# Nanobody mutants against mitochondrial ribosomal protein mL49

The target is mL49 from Piroplasmida, a protein of the large subunit of the mitochondrial ribosome; the sequence used may be one domain of it.

Target sequence: MPINIHKIPFHIRRTSSDNLAVFLKYKNNKNTVFTVIRKIKGNREILLNELAIICGHRPISMPRSIVIKGNYKNKIKQYLKGIGF

The binder is a nanobody of 126 residues, numbered sequentially along the chain rather than by an antibody scheme.

Starting design: QVQLVESGGGLVQPGGSLRLSCAASGSISFYYPMGWYRQAPGKQRELVAHIFGIGMTYYADSVKGRFTISRDNAKNTVYLQMNSLKPEDTAVYYCNELRGTTRGGYLYVSPNPNSWGQGTQVTVSS

Predicted structure:
Amino acid sequence: MPINIHKIPFHIRRTSSDNLAVFLKYKNNKNTVFTVIRKIKGNREILLNELAIICGHRPISMPRSIVIKGNYKNKIKQYLKGIGF
Amino acid sequence: QVQLVESGGGLVQPGGSLRLSCAASGSISFYYPMGWYRQAPGKQRELVAHIFGIGMTYYADSVKGRFTISRDNAKNTVYLQMNSLKPEDTAVYYCNELRGTTRGGYLYVSPNPNSWGQGTQVTVSS
Repeated sequence: MPINIHKIPFHIRRTSSDNLAVFLKYKNNKNTVFTVIRKIKGNREILLNELAIICGHRPISMPRSIVIKGNYKNKIKQYLKGIGF
Repeated sequence: QVQLVESGGGLVQPGGSLRLSCAASGSISFYYPMGWYRQAPGKQRELVAHIFGIGMTYYADSVKGRFTISRDNAKNTVYLQMNSLKPEDTAVYYCNELRGTTRGGYLYVSPNPNSWGQGTQVTVSS
């Protein structure tokens, strides 16, 4: 079977330690947790729509990151790995 | 290793509809690229549709506008809704958990030879 090629209009670069740049950030004396995604290139709109479905609410797009209230680190890592990153 | 079971095939008249299901067992991420393929007698197995991520889809030209691939995360199931069926759609239909790598803005996928199920027969005949 031949290889099929599909356009993914965004890219997530791994860290120098070969990890997906997805981590938790705690606020309000650790009463509130955010999931942060960094090292994003390209058109984020499709990624934001996909993450909104995965997380059940709309993420915030920041200049160098995407931020989602809640702990979605494992889900997001599985999603990114599942689409080839 | 994921085990896939196709169902929902049958005999239908031209213009009819069928919905195929691909149930997965074991540990599965519904975010992995999944695909439907078909094989008619005497022909090679061919791509029908891919789904990857939550809602990114691709269709072979021969089925665009008539077939819809979807998935239900809660049921670990991928569907193929087939409308306006033609005799040319007669085949055994297979689902597959694809292998994929994303580089430079493109997802490169291929069928996983260890992921084929038994298939489900679709026959479109008057």

The structures, contacts and binding changes below are all a model's predictions; none of them was measured.

In the model, the starting design lay along the target's N-terminal strand. CDR3 ran beside it, with the backbones of G105, L107 and V109 hydrogen-bonded to those of the target's I8, H6 and N4. Y106 and Y108 added side-chain contacts to this strand, and P111 and framework residue Y37 met M1 at its end. T102 reached the target's C-terminal end at I83, G84 and F85. CDR2 sat over a helix, where the backbones of I54 and G55 hydrogen-bonded to E50, while H50, F52 and Y58 touched H6. From CDR1, Y31 met I54 and Y79. This design was the first incumbent, and each mutant was compared with the incumbent of its time.

1. The first mutant carried Y to K at position 108, in CDR3. Y108 had rested against the target's I3 and I5. The mutation is predicted to leave binding about unchanged, and the incumbent stayed. K108 lost I3 but kept I5, perhaps because lysine's long carbon chain can still lie against a greasy residue.

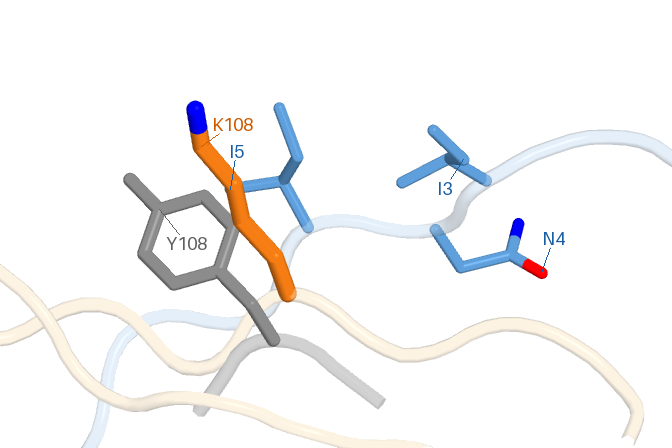
Close-up of Y108K beside target residues I3, N4 and I5, with the old side chain in gray, the new one in orange and the target in blue. The close-ups each come from a single predicted structure, whose polar contacts are dashed; the description keeps to bonds found in a majority of the models.

2. Three mutations came together: H to P at position 50 and I to V at position 54, both in CDR2, and P to N at position 111 in CDR3. H50 had touched N4 and hydrogen-bonded to H6, I54 had covered E50, I53 and I54 of the helix, and P111 had sat on M1. The mutant is predicted to weaken binding, so the incumbent stayed. P50 still touched H6 but lost the hydrogen bond, as proline's side chain has no polar group to make one. V54 kept only I53 and its backbone bond to E50, and N111 hardly met M1. The three effects cannot be separated.

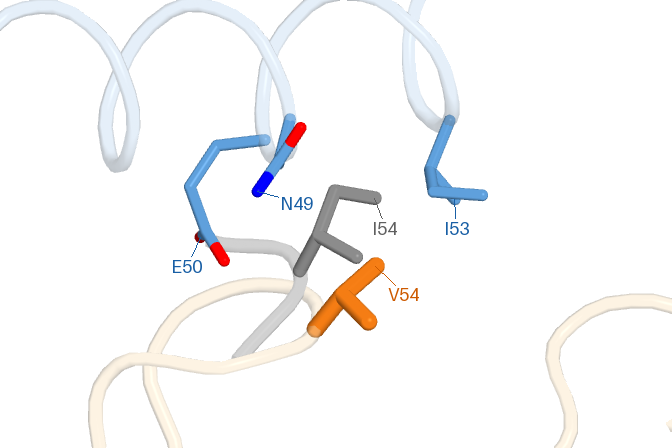
Close-up of I54V near target residues N49, E50 and I53, with the old binder laid onto the new pose.

3. The next mutation was G to M at position 53, in CDR2. G53 had only light contact with the target's E50, Y79 and I83. Binding is predicted to weaken, and the incumbent was kept. The model gave no reliable placement for the mutant, so there are no new contacts to read; a likely reason is that the spot has little room for a side chain.

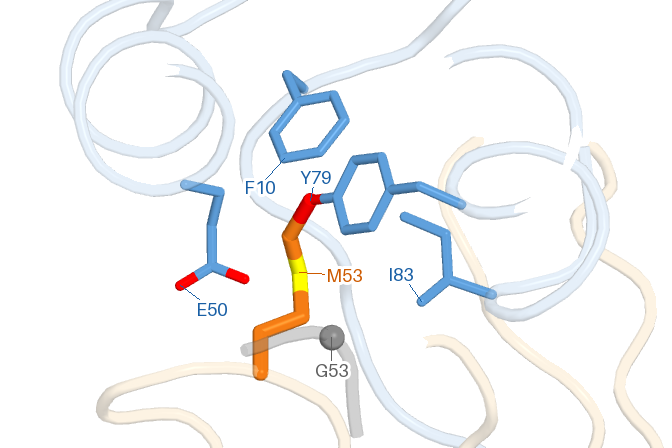
Close-up of G53M near target residues F10, E50, Y79 and I83.

4. This mutant had F to D at position 52, in CDR2, where F52 had lain against H6 and I8. The mutation is predicted to weaken binding greatly, and the incumbent stayed. The mutant's pose could not be trusted. Aspartate is small and charged, so it is probably a poor replacement for an aromatic ring beside I8.

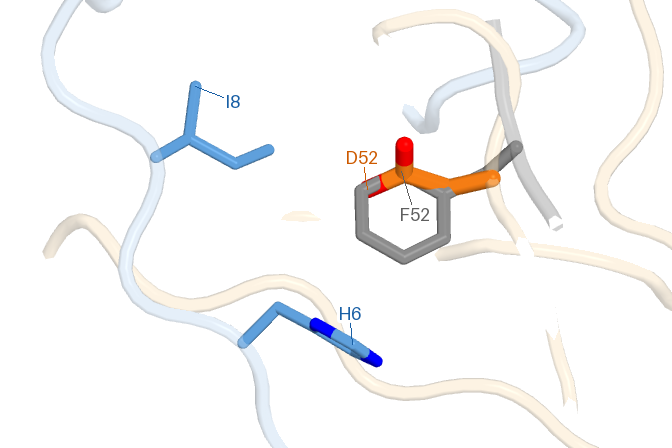
Close-up of F52D near target residues H6 and I8.

5. Position 53 was mutated again, from G to I, with the same light contacts to E50, Y79 and I83 at stake. A large loss of binding is predicted, and the incumbent held. Again the pose was unreliable, and the added bulk of isoleucine is the likeliest cause.

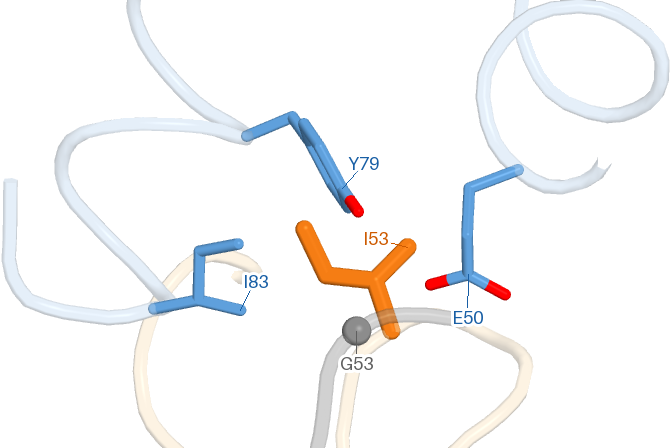
Close-up of G53I near target residues E50, Y79 and I83, with the variant laid onto the earlier design's pose.

6. Here G to A at position 53 was combined with two CDR3 mutations, T to V at position 102 and V to I at position 109. T102 had touched I8, G84 and F85, with a side-chain hydrogen bond to the backbone of I83 and a backbone pairing with G84. V109 had touched N4 and paired with its backbone. The mutant is predicted to weaken binding greatly and was not carried forward. Without a dependable pose, the blame cannot be assigned among the three.

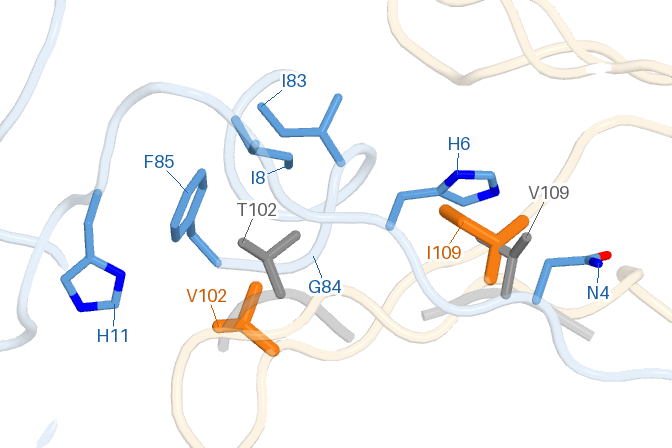
Close-up of T102V and V109I near target residues N4, H6, I8, H11, I83, G84 and F85.

7. G to E at position 53 was made on its own, once more replacing a glycine that only grazed E50, Y79 and I83. It is predicted to weaken binding by a large margin, and the incumbent remained. The model could not place this mutant securely either. Besides adding bulk, glutamate would bring a negative charge near the target's own E50, which probably repels it.

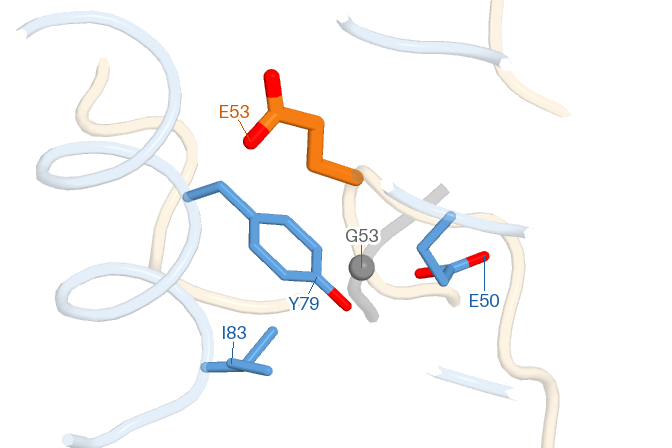
Close-up of G53E near target residues E50, Y79 and I83, with the variant laid onto the earlier design's pose.

8. Three mutations were joined: G to W at position 53, V to N at position 109 and S to A at position 110. V109 had touched and paired with N4, and S110 had touched I3. Binding is predicted to weaken greatly, so the incumbent stayed. No trustworthy pose emerged. Tryptophan is the largest side chain, and bulk at position 53 may have contributed, but the trio does not isolate it.

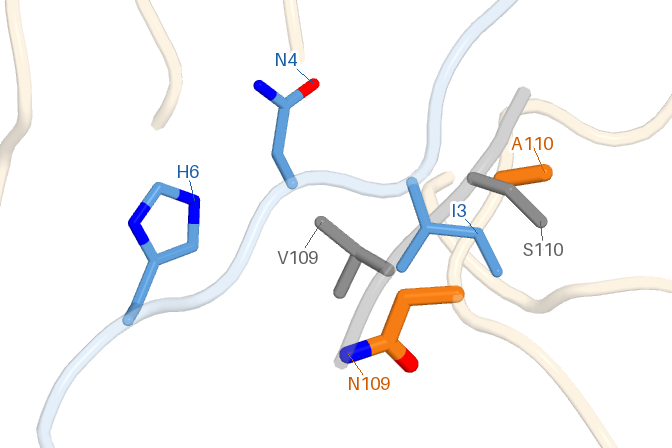
Close-up of V109N and S110A near target residues I3, N4 and H6, with the variant laid onto the earlier design's pose.

9. The mutation was G to K at position 55, in CDR2, where the backbone of G55 had hydrogen-bonded to E50. It is predicted to strengthen binding, and the mutant became the incumbent. K55 kept that backbone bond and showed no new side-chain contact, so the contacts do not explain the gain. Attraction between lysine's positive charge and nearby E50 is a plausible reason.

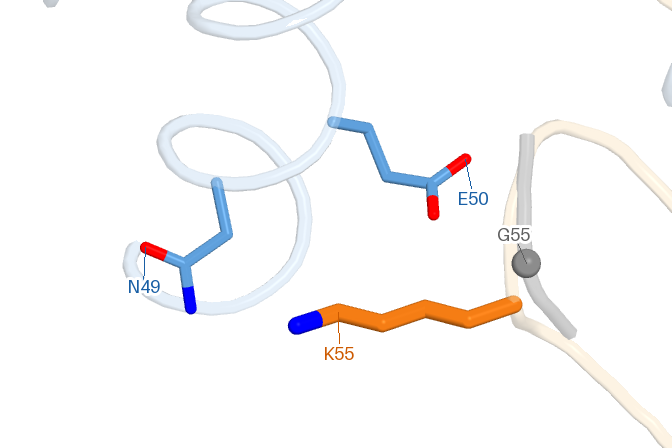
Close-up of G55K near target residues N49 and E50.

10. On the K55 design, G was changed to Y at position 105, in CDR3. G105 had offered only its backbone pairing with I8. This mutation too is predicted to strengthen binding, and its mutant took over as the incumbent. Y105 kept the pairing, spread over P9, F10, H11, K41 and G42, and gained a side-chain hydrogen bond to the backbone of G42. A large aromatic side chain probably covers surface that glycine left bare, which may outweigh the contacts lost by M56, T102 and V109.

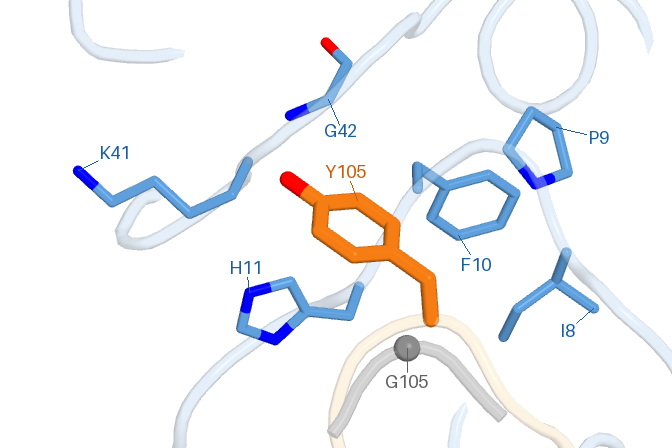
Close-up of G105Y near target residues I8, P9, F10, H11, K41 and G42.

11. This mutant combined F to D at position 52, I to V at position 54 and Y back to G at position 105. In the incumbent, F52 touched I83, I54 covered E50, I53 and I54, and Y105 had the broad contacts just described. The combination is predicted to weaken binding greatly, and the incumbent stayed. The pose was unreliable. Losing tyrosine's surface and placing a charge at position 52 are both plausible causes.

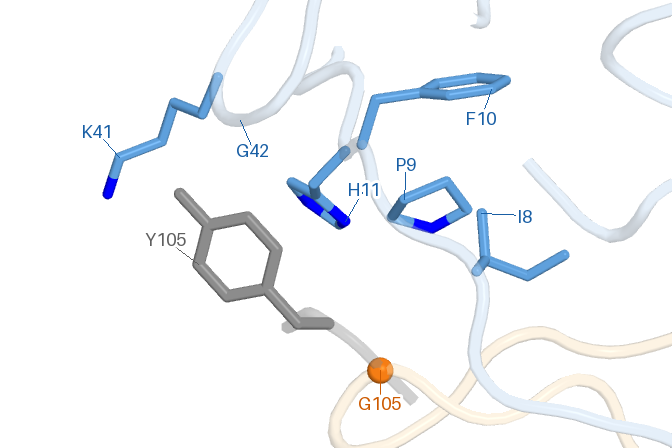
Close-up of Y105G near target residues I8, P9, F10, H11, K41 and G42.

12. The mutations were Y to H at position 31, G to L at position 53 and Y to F at position 106. Y31 had touched I54 and Y79, G53 had grazed the helix side, and Y106 had lain on I5 and K7. A large weakening is predicted, and the incumbent was retained. F106 kept both its contacts, and H31 exchanged I54 for Q78. L53 actually gained contacts with E50, I54 and Y79, so the contacts do not explain the result; strain from a side chain at position 53 is possible.

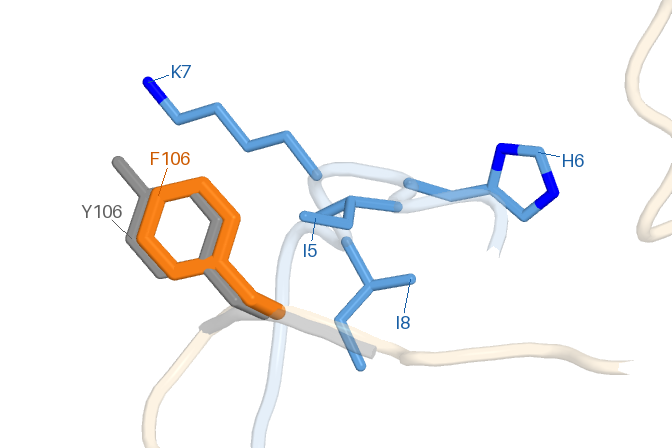
Close-up of Y106F near target residues I5, H6, K7 and I8.

13. P to S at position 111, in CDR3, was tested alone; P111 had sat on M1. The predicted effect is a large weakening, which left the incumbent in place. S111 touched I3 instead, while Y37 and R45 also lost M1. Serine is small and polar, so it probably offers M1 less greasy surface than proline.

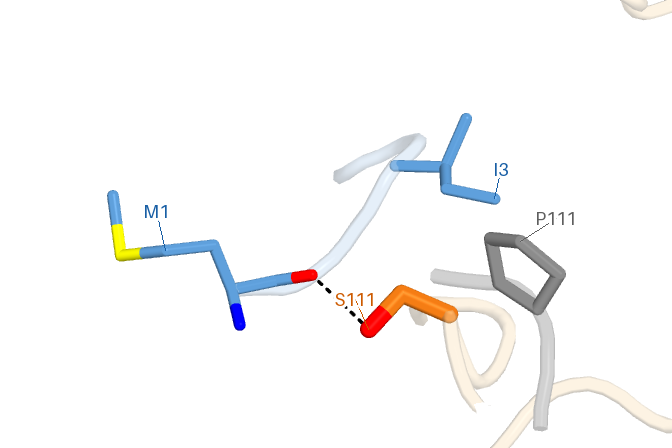
Close-up of P111S near target residues M1 and I3, with the old binder laid onto the new pose.

14. This mutant had Y to I at position 31, H to L at position 50 and L to T at position 107. Y31 had touched I54 and Y79, H50 had touched N4 and bonded to H6, and L107 had paired its backbone with H6. Binding is predicted to weaken greatly, and the incumbent stayed. The whole pose shifted: T107 now paired with I8 and hydrogen-bonded to H11, while Y37 and R45 left M1. Leucine cannot replace the hydrogen bond of H50, but no single mutation can be held responsible.

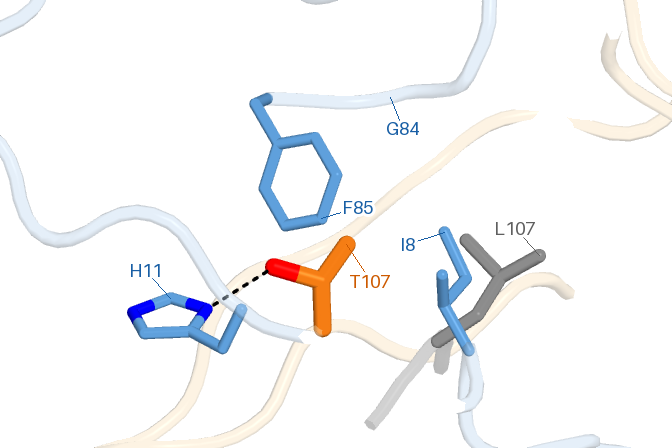
Close-up of L107T near target residues I8, H11, G84 and F85, with the old binder laid onto the new pose.

15. G to Y at position 53, Y to D at position 105 and V to H at position 109 were combined. G53 had its usual light contacts, Y105 covered P9 to H11, K41 and G42, and V109 paired with the backbone of N4. The mutant is predicted to bind far more weakly, and the incumbent was kept. It had no dependable pose. Aspartate is too small to cover what Y105 did, though the other two mutations may matter as much.

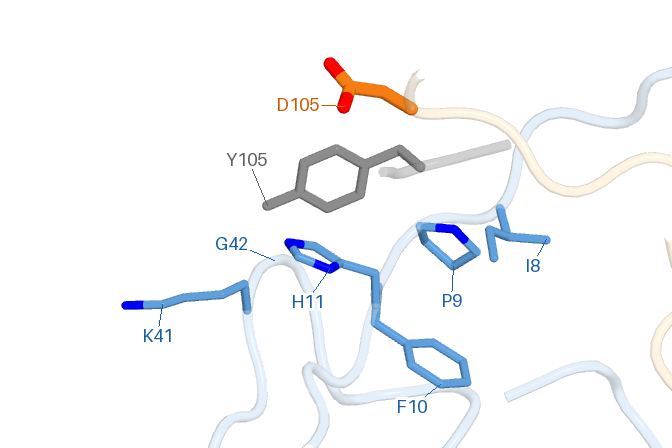
Close-up of Y105D near target residues I8, P9, F10, H11, K41 and G42, with the variant laid onto the earlier design's pose.

16. The mutations were F to L at position 30, Y to K at position 58 and T to Y at position 102. F30 had touched K75, Q78 and Y79, and Y58 had touched H6. T102 had touched G84 and F85, with backbone and side-chain hydrogen bonds to G84. The mutant is predicted to weaken binding, and the incumbent stayed. K58 held on to H6, but L30 kept only a trace of contact with Q78. Y102 reached I8 and H11 yet lost both bonds to G84, perhaps because its bulk disturbed the fit.

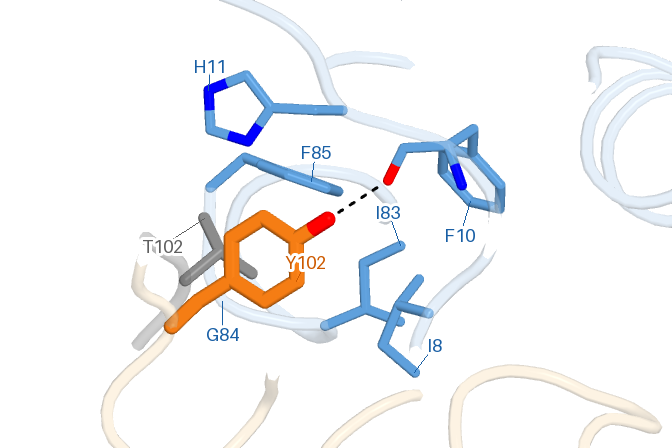
Close-up of T102Y near target residues I8, F10, H11, I83, G84 and F85.

17. This mutant brought F to V at position 52, Y to F at position 58 and T to V at position 102. F52 had touched I83, Y58 had touched H6, and T102 had the same G84 and F85 contacts as before. Together they are predicted to strengthen binding, and the mutant became the incumbent. V52 and F58 kept their contacts. V102 gave up the side-chain hydrogen bond, kept the backbone pairing and added I8. More greasy surface beside I8 and F85 may help, though the three shares are unknown.

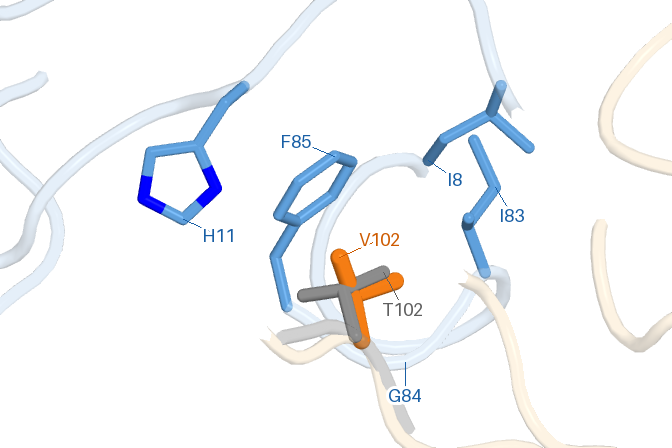
Close-up of T102V near target residues I8, H11, I83, G84 and F85.

That last mutant is the overall best. It carries F52V, G55K, Y58F, T102V and G105Y, and is predicted to bind far more strongly than the starting design.

Final design: QVQLVESGGGLVQPGGSLRLSCAASGSISFYYPMGWYRQAPGKQRELVAHIVGIKMTFYADSVKGRFTISRDNAKNTVYLQMNSLKPEDTAVYYCNELRGTVRGYYLYVSPNPNSWGQGTQVTVSS

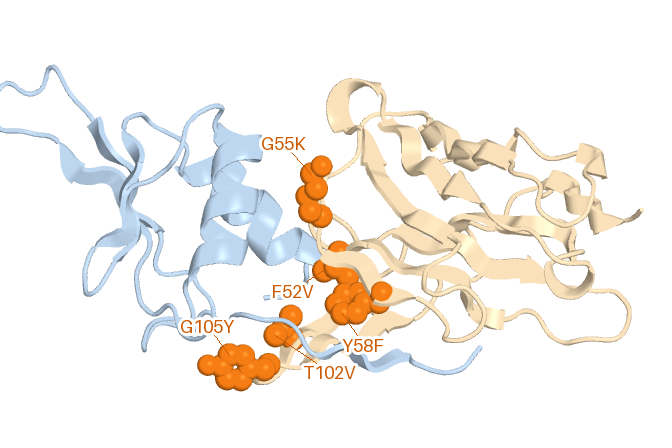
The whole final complex, with the target in pale blue, the binder in pale orange and the side chains that differ from the start as orange spheres.

**What this target wants from a binder**

The predictions favor a CDR3 that runs along the N-terminal strand, pairing its backbone at positions 105, 107 and 109 with I8, H6 and N4. Position 105 wants a large aromatic side chain: tyrosine gained when tested alone, and both mutants that removed it lost, though in company. Position 111 wants proline against M1; serine alone cost a great deal. Position 108 is more forgiving, since lysine did about as well as tyrosine.

In CDR2, position 53 is best left as glycine. Methionine, isoleucine and glutamate each lost alone, and every combination with another residue there lost too. Position 55 suits lysine, near the acidic E50. Position 52 should avoid aspartate, while valine was accepted within a winning trio. The same trio supports phenylalanine at 58 and valine at 102, but less firmly: valine at 102 also appeared in a losing combination, alongside a change at position 53. H50, with its hydrogen bond to H6, seems worth keeping, although it was only ever replaced together with other residues.